The target is the cytochrome c oxidase subunit 6B2-like protein from Syrphini.

Target sequence: MPKKKEPVEIKLGSVPKDPRFPSQNQTRYCYESYCDYFRCMKKLEVGQDQESCNYFKKAFTVMCPNDWISKWNDQREAGTFPGRI

Starting antibody Fv, numbered sequentially along each chain: VH: QVQLVQSGAEVKETGESLNISCKVSGNSSIYVIFSWVRQMPGNGLEWMGRIVLLYLFVNYRPSFQGHVTISADKSTSTAYLQWRSLKASDTAMYYCARQDLGGSKKSSPVDGLDIWGQGTMVTVSS VL: EIVMTQSPLTLPVTPGAPASISCRSSQSLVDDDGNNLLDWYLQKPGQSPQLLIYLASKRASGVPDRFSGSGSGTDFTLKISRVEAEDVGVYYCMQDLFGADFGQGTRLEIK

Backbone model:
């Protein structure tokens, strides 16, 4: 195996600590809401309105640093994102 | 019909603590974000911060971080704004407001502060 | 923090005349979906603020169609096609892309 692909789960060892989020629970909820959004989007049936997922989009946009979102977007595009979505 | 009902007016002295509340009346989902907004006498609106209810995550305006605490109780759909030590410059009207983004089972989310509380006047004397 | 600049700060209007309020932001308010995260609020005398417009151009429930919002990026406009006495109050724009910031307010008055 070329790399260990453990779900990073936003455990403190795999994501830089952001001083705006000093609590470990806040860092975890940033990651959870990011995953919740993409799981919500994946479950949408053809023709359903993606606006039903807007809460999760707003939540991670509020809770997460832009650098983390950008990194996770890149990982999703590359197929290396560790979260279950 | 959903309403935000705030706790009553407060007259306090410098250095006292204070906790004001904002309670949802009527049916409400947990897929809401509450904001606190300050209006000093004769001045405009100033956003203080918000709480994402599902996650209990608080996003503060930096100038208020460390001075106030925003919290909520998910089981009662109540948001709180708390001071450990009031200053005379805390004299103001305080509004709570919500965004209801609809989550997984809502019809038409509104990406704005669509419901506001009646306000809580806080007067702090030295 | 985004600086939100409204003009004019005071707007006297003859009843029945149109009104226009400008809001400019120090940064673009366009999100990654192409939405403009700009709201308009009205605070009538002695009342709590109320939402008029969200996403730059969408009217909130119960808001008369004489109110309209337009603009994108950094420049936004609220228009009232025909001012009525009930429209008196202070109008605020608010950005919601990078935390939140209100403009300084525009007081609409009947002259």
């Amino acid at each position: 195996m070329p790399k260990k692909k453990e779900p990073v789960e936003i455990k403190l060892g795999s994501v830089p600590k952001d001083p705006r989020f000093p609590s470990q629970n806040q860092t975890r909820y940033c990651y959870e809401s990011y995953c919740d959004y993409f799981r919500c989007m994946k479950k949408l049936e053809v023709g359903q309105d993606q606006e039903s997922c807007n809460y999760f989009k707003k939540a991670f946009t509020v809770m997460c640093p832009n650098d983390w979102i950008s990194k996770w977007n890149d990982q999703r595009e590359a197929g290396t994102f560790p979260g279950r979505i | 019909q959903v309403q935000l009902v705030q706790s009553g007016a407060e007259v306090k002295e410098t250095g006292e603590s204070l906790n004001i509340s904002c309670k949802v009346s009527g049916n409400s989902s947990i897929y809401v974000i509450f904001s606190w907004v300050r209006q000093m006498p004769g001045n405009g609106l100033e956003w203080m911060g918000r709480i994402v209810l599902l996650y209990l995550f608080v996003n503060y305006r930096p100038s208020f971080q460390g001075h106030v605490t925003i919290s909520a109780d998910k089981s009662t759909s109540t948001a709180y704004l708390q001071w450990r030590s009031l200053k005379a410059s805390d004299t103001a009207m305080y509004y709570c407001a919500r965004q209801d983004l609809g989550g997984s089972k809502k019809s038409s989310p509104v990406d704005g502060l669509d419901i506001w509380g009646q306000g809580t006047m806080v007067t702090v004397s030295s | 923090e985004i600086v939100m600049t409204q003009s004019p700060l005071t707007l006297p209007v003859t009843p029945g005349a149109p009104a226009s309020i400008s809001c400019r932001s120090s940064q673009s308010l366009v999100d990654d979906d192409g939405n403009n995260l700009l709201d308009w609020y009205l605070q009538k005398p002695g009342q709590s603020p109320q939402l008029l417009i969200y996403l730059a151009s969408k009217r909130a429930s119960g808001v008369p169609d004489r109110f309209s919002g337009s603009g994108s990026g950094t420049d936004f406009t609220l228009k009232i096609s025909r001012v009525e006495a009930e429209d008196v109050g202070v109008y605020y724009c608010m950005q919601d892309l990078f935390g939140a910031d209100f403009g300084q307010g525009t007081r609409l008055e009947i002259k």

All structures and binding effects here are computed predictions, not measurements.

## Trial 1

With heavy Y31W/Y55H/P109Y and light D96W, engagement with the target likely fades. In the starting design, heavy Y31 lies against target Y55 and F56, heavy Y55 hydrogen-bonds to target D36, heavy P109 meets target E51, and light D96 forms a salt bridge with target K58. Tryptophan cannot keep that charge pair, but the variant has no reliable pose to show which edit matters.

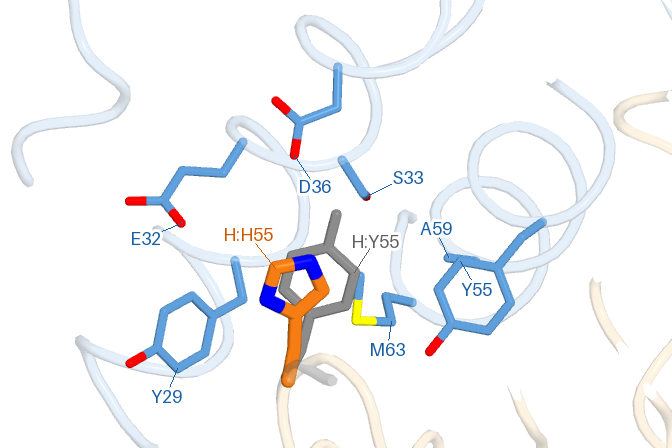
Heavy Y55H overlaid on the earlier pose near target Y29, D36 and M63, with the old side chain gray, the new one orange and target residues blue. Throughout, dashed lines are the polar contacts of just the one model drawn; the discussion ignores those that don't recur across predictions.

## Trial 2

Heavy F57E/D111G is predicted to bind more loosely. Heavy F57 in CDR-H2 rests against target Q26, V62 and M63, while heavy D111 only grazes target K58. The variant cannot be placed with confidence, though a carboxylate seems a poor match for the ring's largely nonpolar surroundings.

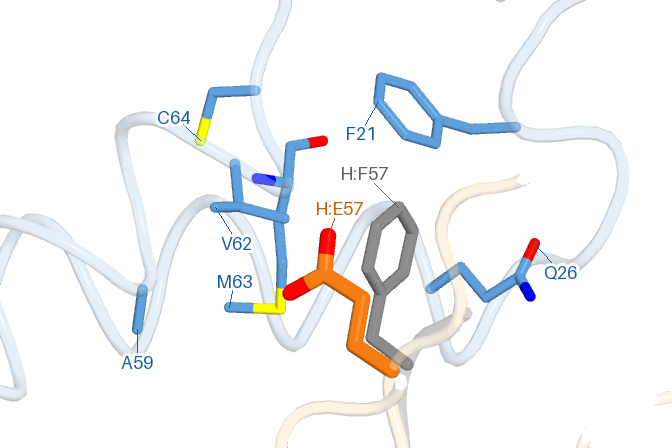
Heavy F57E overlaid on the earlier pose near target Q26, V62 and M63.

## Trial 3

For heavy I33F, binding probably improves, and it becomes the running best. In CDR-H1, isoleucine meets only target K58, whereas phenylalanine also reaches target Y55 and A59. Broader coverage of this helix appears to outweigh the contacts lost from heavy V52 to target V62, heavy P109 to target E51, and light D32 to target K57.

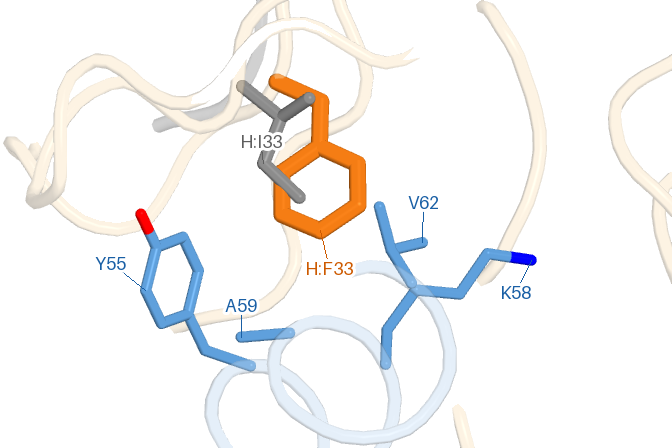
Heavy I33F beside target Y55, K58 and A59.

## Trial 4

The predicted affinity of heavy Y55R/P109L comes out behind the running best. Heavy Y55 sits among target Y29, S33, A59 and M63, and heavy P109 just brushes target N54. Arginine trades a broad ring for a flexible, charged chain, but without a dependable pose the loss cannot be traced to either edit.

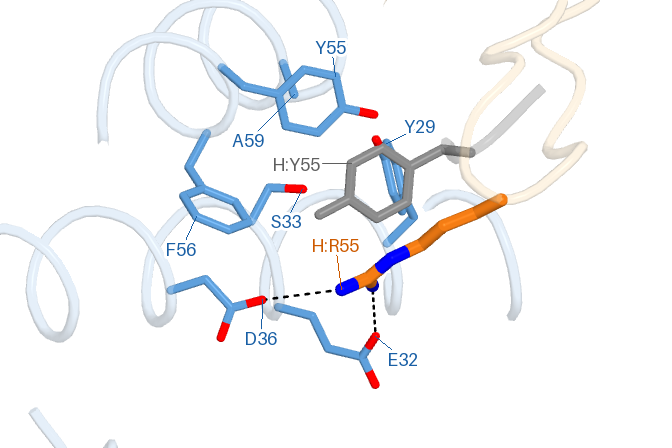
Heavy Y55R near target Y29, E32 and D36.

## Trial 5

Once heavy F33W/L101I/D111W and light D33Q are introduced, the binder is expected to weaken. Heavy F33 and L101 both cover target Y55 and K58, while heavy D111 and light D33 form salt bridges with target K58 and K57, respectively. The edits reshape the nonpolar contacts and remove both acids. Either could cost binding, and the variant's placement is uncertain.

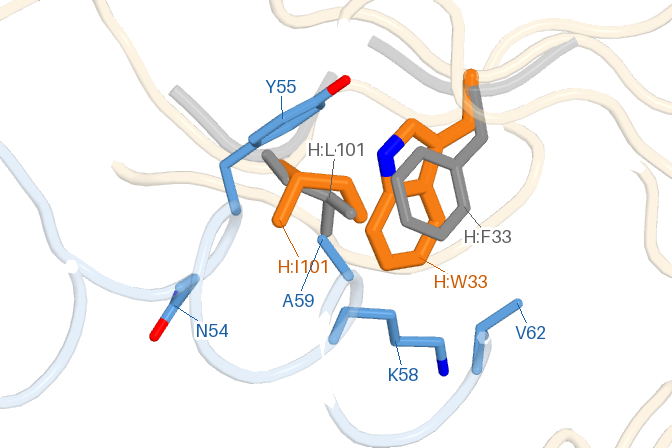
Heavy F33W/L101I overlaid on the earlier pose near target Y55, K58 and A59.

## Trial 6

With heavy Y31M/G103F, engagement likely declines. Methionine replaces a ring that leans on target Y55, and phenylalanine adds bulk where a CDR-H3 glycine skims target E51 and S52. Crowding or lost loop flexibility is possible, but no trustworthy pose is available to check.

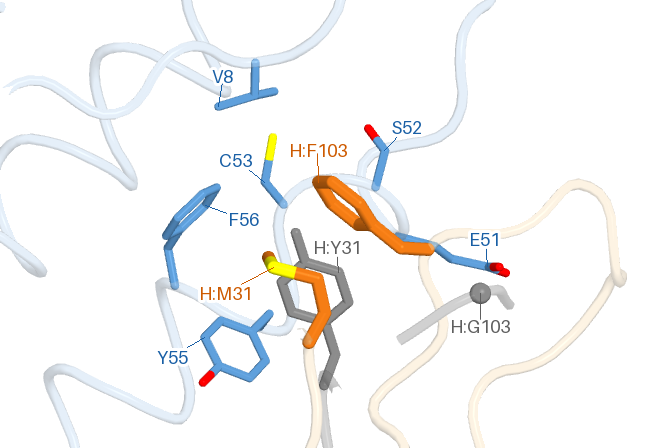
Heavy Y31M/G103F near target E51, S52, Y55 and F56.

## Trial 7

Heavy L53Y/G103P/S108P is predicted to bind about as well as the running best and is set aside. The new side chains remain peripheral, with heavy Y53 grazing target Y55, heavy P103 target S52, and heavy P108 target E51. As the pose shifts, heavy P109 regains target E51 and heavy V52 loses target Y55, changes that may offset each other.

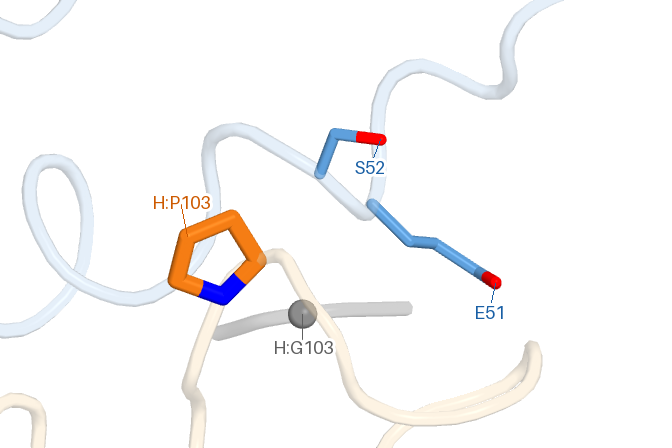
Heavy G103P near target E51 and S52.

## Trial 8

For heavy Q99L/P109L with light F98K, binding probably improves, and all three edits carry forward. Heavy Q99 in CDR-H3 hardly reaches target K58, but leucine settles against it, plausibly along the lysine's hydrocarbon stem. Heavy L109 only skims target S52, and light 98 has no lasting contact before or after.

Heavy V32 also gains a backbone hydrogen bond to target Y55 as heavy L101 loses one. Heavy L99 offers the clearest explanation, though it is not tested alone.

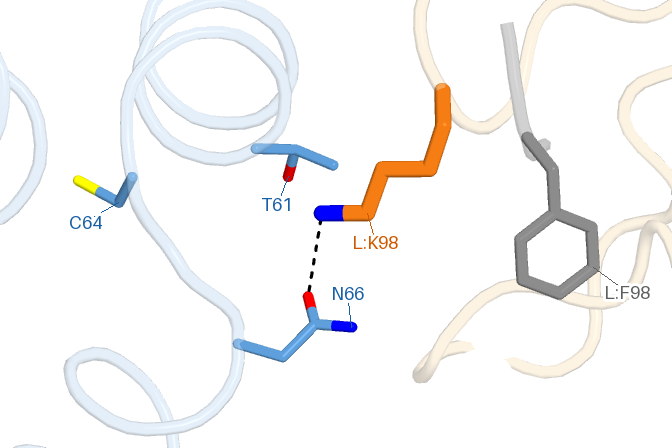
Light F98K near target T61, C64 and N66.

## Trial 9

The computed affinity of heavy G103D/S104H comes out about even, so the running best stays. Heavy H104 lies against target S52 and hydrogen-bonds to its backbone, where serine made only glancing contact. Heavy D103 loses glycine's faint contact with target E51 and S52. An added hydrogen bond at this edge evidently need not bring a net gain.

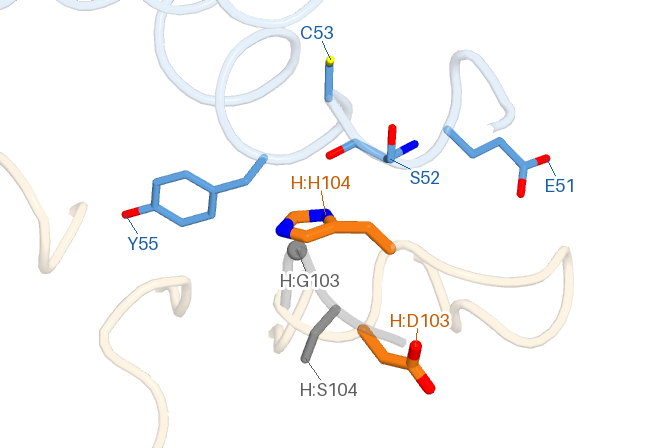
Heavy G103D/S104H near target E51 and S52, with the old binder overlaid on the new pose.

## Trial 10

Once heavy Y31I/F57Q is introduced, the binder is predicted to be much weaker. Heavy Y31 had covered target Y55 and F56, and heavy F57 target Q26 and M63. No reliable pose emerges. As in trial 2, a polar replacement for heavy F57 accompanies a loss, although another edit again clouds the cause.

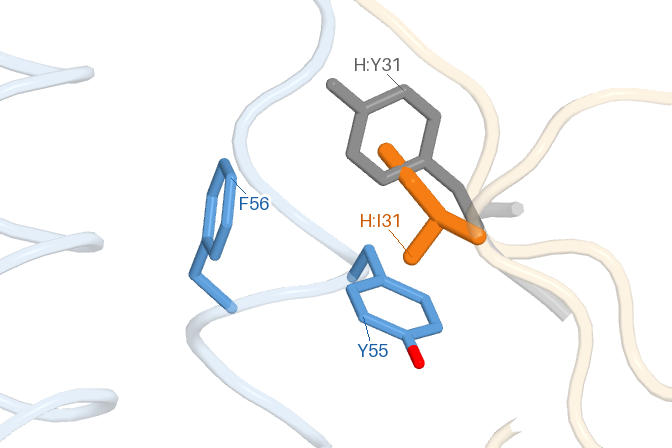
Heavy Y31I overlaid on the earlier pose beside target Y55 and F56.

## Trial 11

With heavy Y31F/F33D, engagement likely fades sharply. Heavy F31 keeps a ring, whereas heavy D33 puts a short, charged side chain where phenylalanine spanned target Y55, K58 and A59. The pose is unresolved, but trial 3 makes heavy 33 the stronger suspect. A nearby target lysine does not necessarily make a site suitable for an acid.

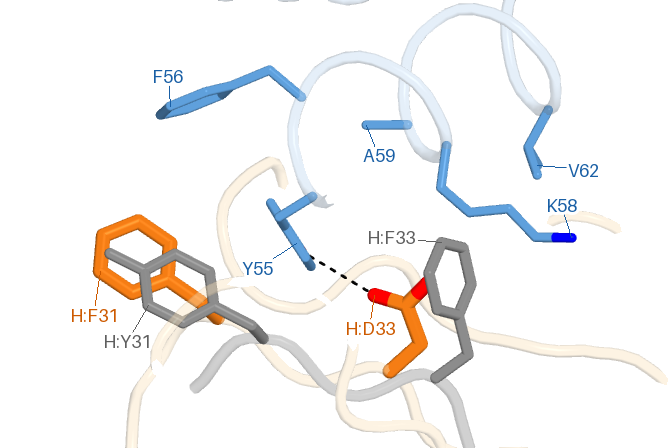
Heavy Y31F/F33D near target Y55, F56, K58 and A59.

## Trial 12

Heavy Y55R/S108P with light V30L/N35K is predicted to bind more tightly and becomes the running best. In a shifted pose, heavy R55 keeps target Y29 and M63 and forms a salt bridge with target E32, giving up tyrosine's contacts with target S33, D36 and A59. Light K35, at a previously unengaged position, hydrogen-bonds to target N54. Heavy P108 and light L30 make no lasting contact.

The light chain gains further hydrogen bonds, from its D33 to target Y37, D96 to target K58, and K98 to the backbone of target T61. Heavy Y31 loses target F56, and heavy V32 and L54 lose backbone bonds to target Y55. Since Y55R also appears in trial 4, any benefit from it seems to depend on the accompanying residues and pose.

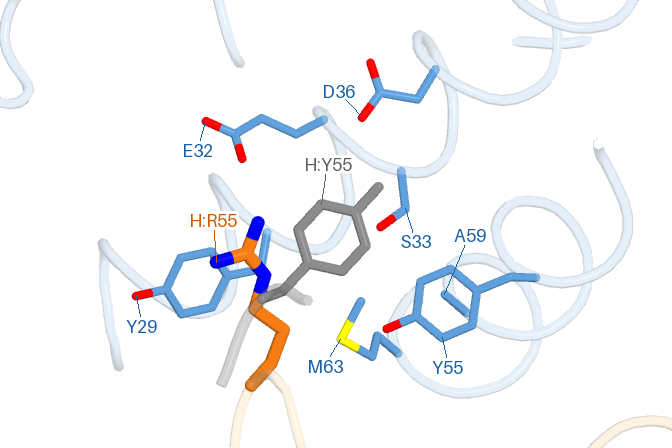
Heavy Y55R near target Y29, E32, D36 and M63.

## Trial 13

For heavy S28I, binding probably persists essentially unchanged, and the edit is not kept. Neither serine nor isoleucine holds a contact at this CDR-H1 position, so the added nonpolar surface appears to have no partner.

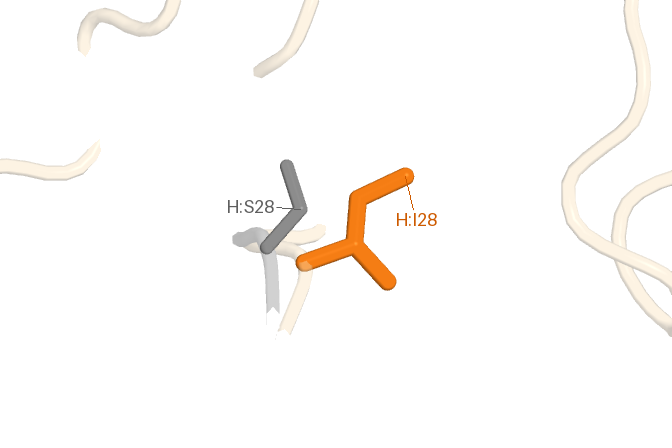
Heavy S28I, with no target residue close enough to draw.

## Trial 14

The predicted affinity of heavy F57I/L99W/L101P/L109S comes out far behind. Heavy I57 keeps target Q26 and M63 but exchanges target V62 for Y29. Heavy W99 still meets target K58, and heavy P101 still meets target Y55 and K58, while heavy S109 largely lets go of target E51. Elsewhere, heavy R55 loses target M63 and heavy F33 gains target V62.

These modest changes do not explain so large a drop. Poorer fit or a proline-constrained CDR-H3 may contribute.

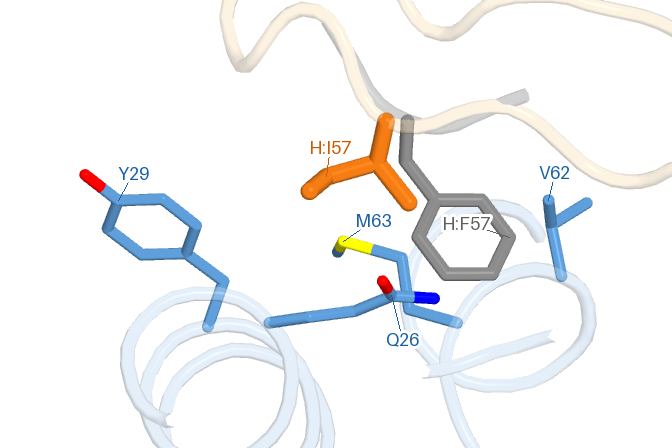
Heavy F57I among target Q26, Y29, V62 and M63.

## Trial 15

Once heavy R55Y/L109F and light L30V/K98R are introduced, the binder is expected to weaken. Heavy Y55 recovers its hydrogen bond to target D36 but forfeits the salt bridge with target E32. Heavy F109 adds target N54, and light V30 stays clear of the target.

Light K98 in CDR-L3 had hydrogen-bonded to target N66 and the backbones of target T61 and C64, whereas arginine only brushes N66. Light D33 and D96 also lose hydrogen bonds. This suggests that the light chain's polar network matters, and that lysine's compact tip fits it better than arginine's broad one.

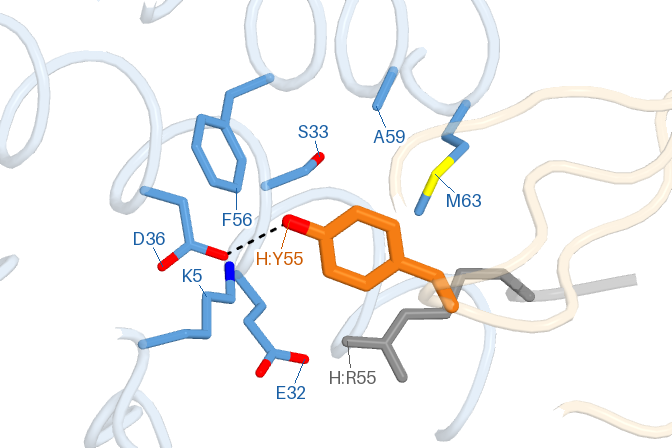
Heavy R55Y near target E32, S33, D36 and M63.

## Trial 16

With heavy Y31K/N59S/L99D and light D33V, engagement likely falls steeply. Heavy Y31, N59 and L99 had rested against target Y55, V62 and K58, respectively, while light D33 held target Y37 and K57. Valine can supply neither that hydrogen bond nor that salt bridge, and aspartate lacks leucine's nonpolar surface. Both are plausible costs, but the variant has no convincing pose.

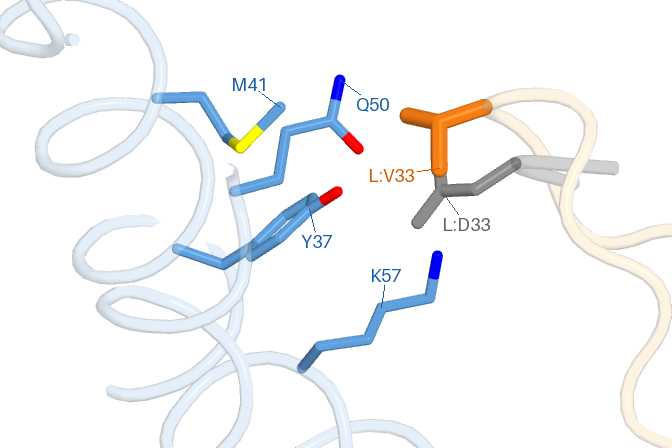
Light D33V near target Y37 and K57.

## Trial 17

Heavy Y31K with light G99D is predicted to bind more tightly, and both edits carry forward. Heavy K31 lies against target Y55 as tyrosine did, so a ring seems unnecessary here. Light 99 makes no steady contact in either form, and the contacts leave the gain unexplained. The result does suggest that the other edits drive the loss in trial 16.

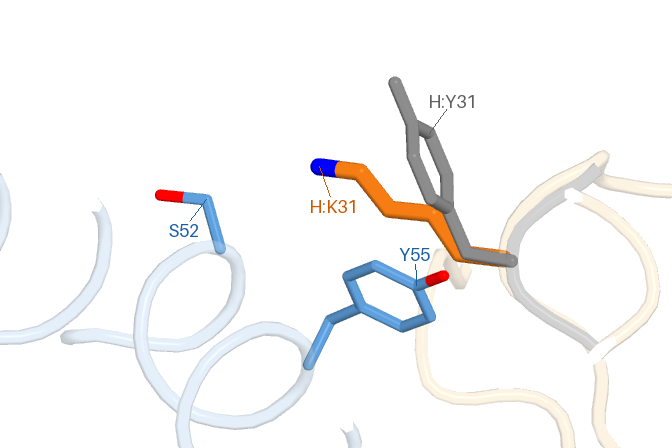
Heavy Y31K near target S52 and Y55.

## Trial 18

For heavy S28I/S104T, binding probably stays about the same, and neither edit is kept. Both positions lack stable target contact before and after, consistent with the neutral result for S28I alone.

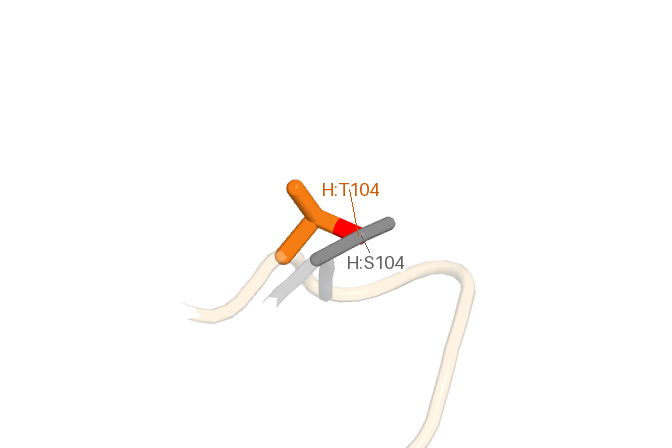
Heavy S104T, with no target residue near enough to draw.

## The final design and the target's preferences

The overall best is the trial 17 design, carrying heavy Y31K/I33F/Y55R/Q99L/S108P/P109L and light V30L/N35K/F98K/G99D. It is predicted to bind far better than the start, with moderate confidence in the modelled interface.

Final sequence: VH: QVQLVQSGAEVKETGESLNISCKVSGNSSIKVFFSWVRQMPGNGLEWMGRIVLLRLFVNYRPSFQGHVTISADKSTSTAYLQWRSLKASDTAMYYCARLDLGGSKKSPLVDGLDIWGQGTMVTVSS VL: EIVMTQSPLTLPVTPGAPASISCRSSQSLLDDDGKNLLDWYLQKPGQSPQLLIYLASKRASGVPDRFSGSGSGTDFTLKISRVEAEDVGVYYCMQDLKDADFGQGTRLEIK

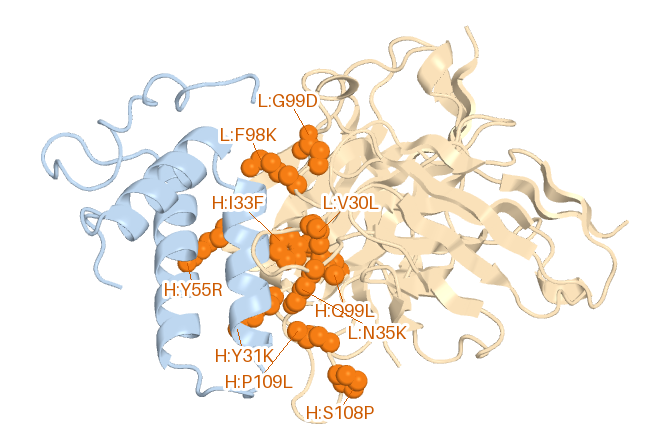
The final complex, with the target pale blue, the binder pale orange and side chains that differ from the start as orange spheres.

The predictions favor nonpolar coverage of the target helix bearing Y55, K58, A59, V62 and M63. Phenylalanine at heavy 33 has the firmest support, as the only gain from a lone edit. Leucines at heavy 99 and 101 flank target K58, and heavy F57 covers target Q26, V62 and M63. Heavy N59 and R50 also meet target V62, although R50 sits near the like charge of target K58.

Around that core, the predictions favor well-placed charges. Aspartates at light 33 and 96 pair with target K57 and K58, and lysine at light 98 reaches target T61, C64 and N66. Arginine at heavy 55 pairs with target E32, though it helps only in some combinations, if at all. Lysine at heavy 31 suffices against target Y55, and heavy L109 covers target E51 and N54.

The predictions argue against acids at heavy 33, 57 or 99, replacing heavy F57 or L101, removing the aspartates at light 33 and 96, and swapping light K98 for arginine. All these cautions come from combined edits, so each is provisional. The changes tried at heavy 28 and 104 offer no predicted gain.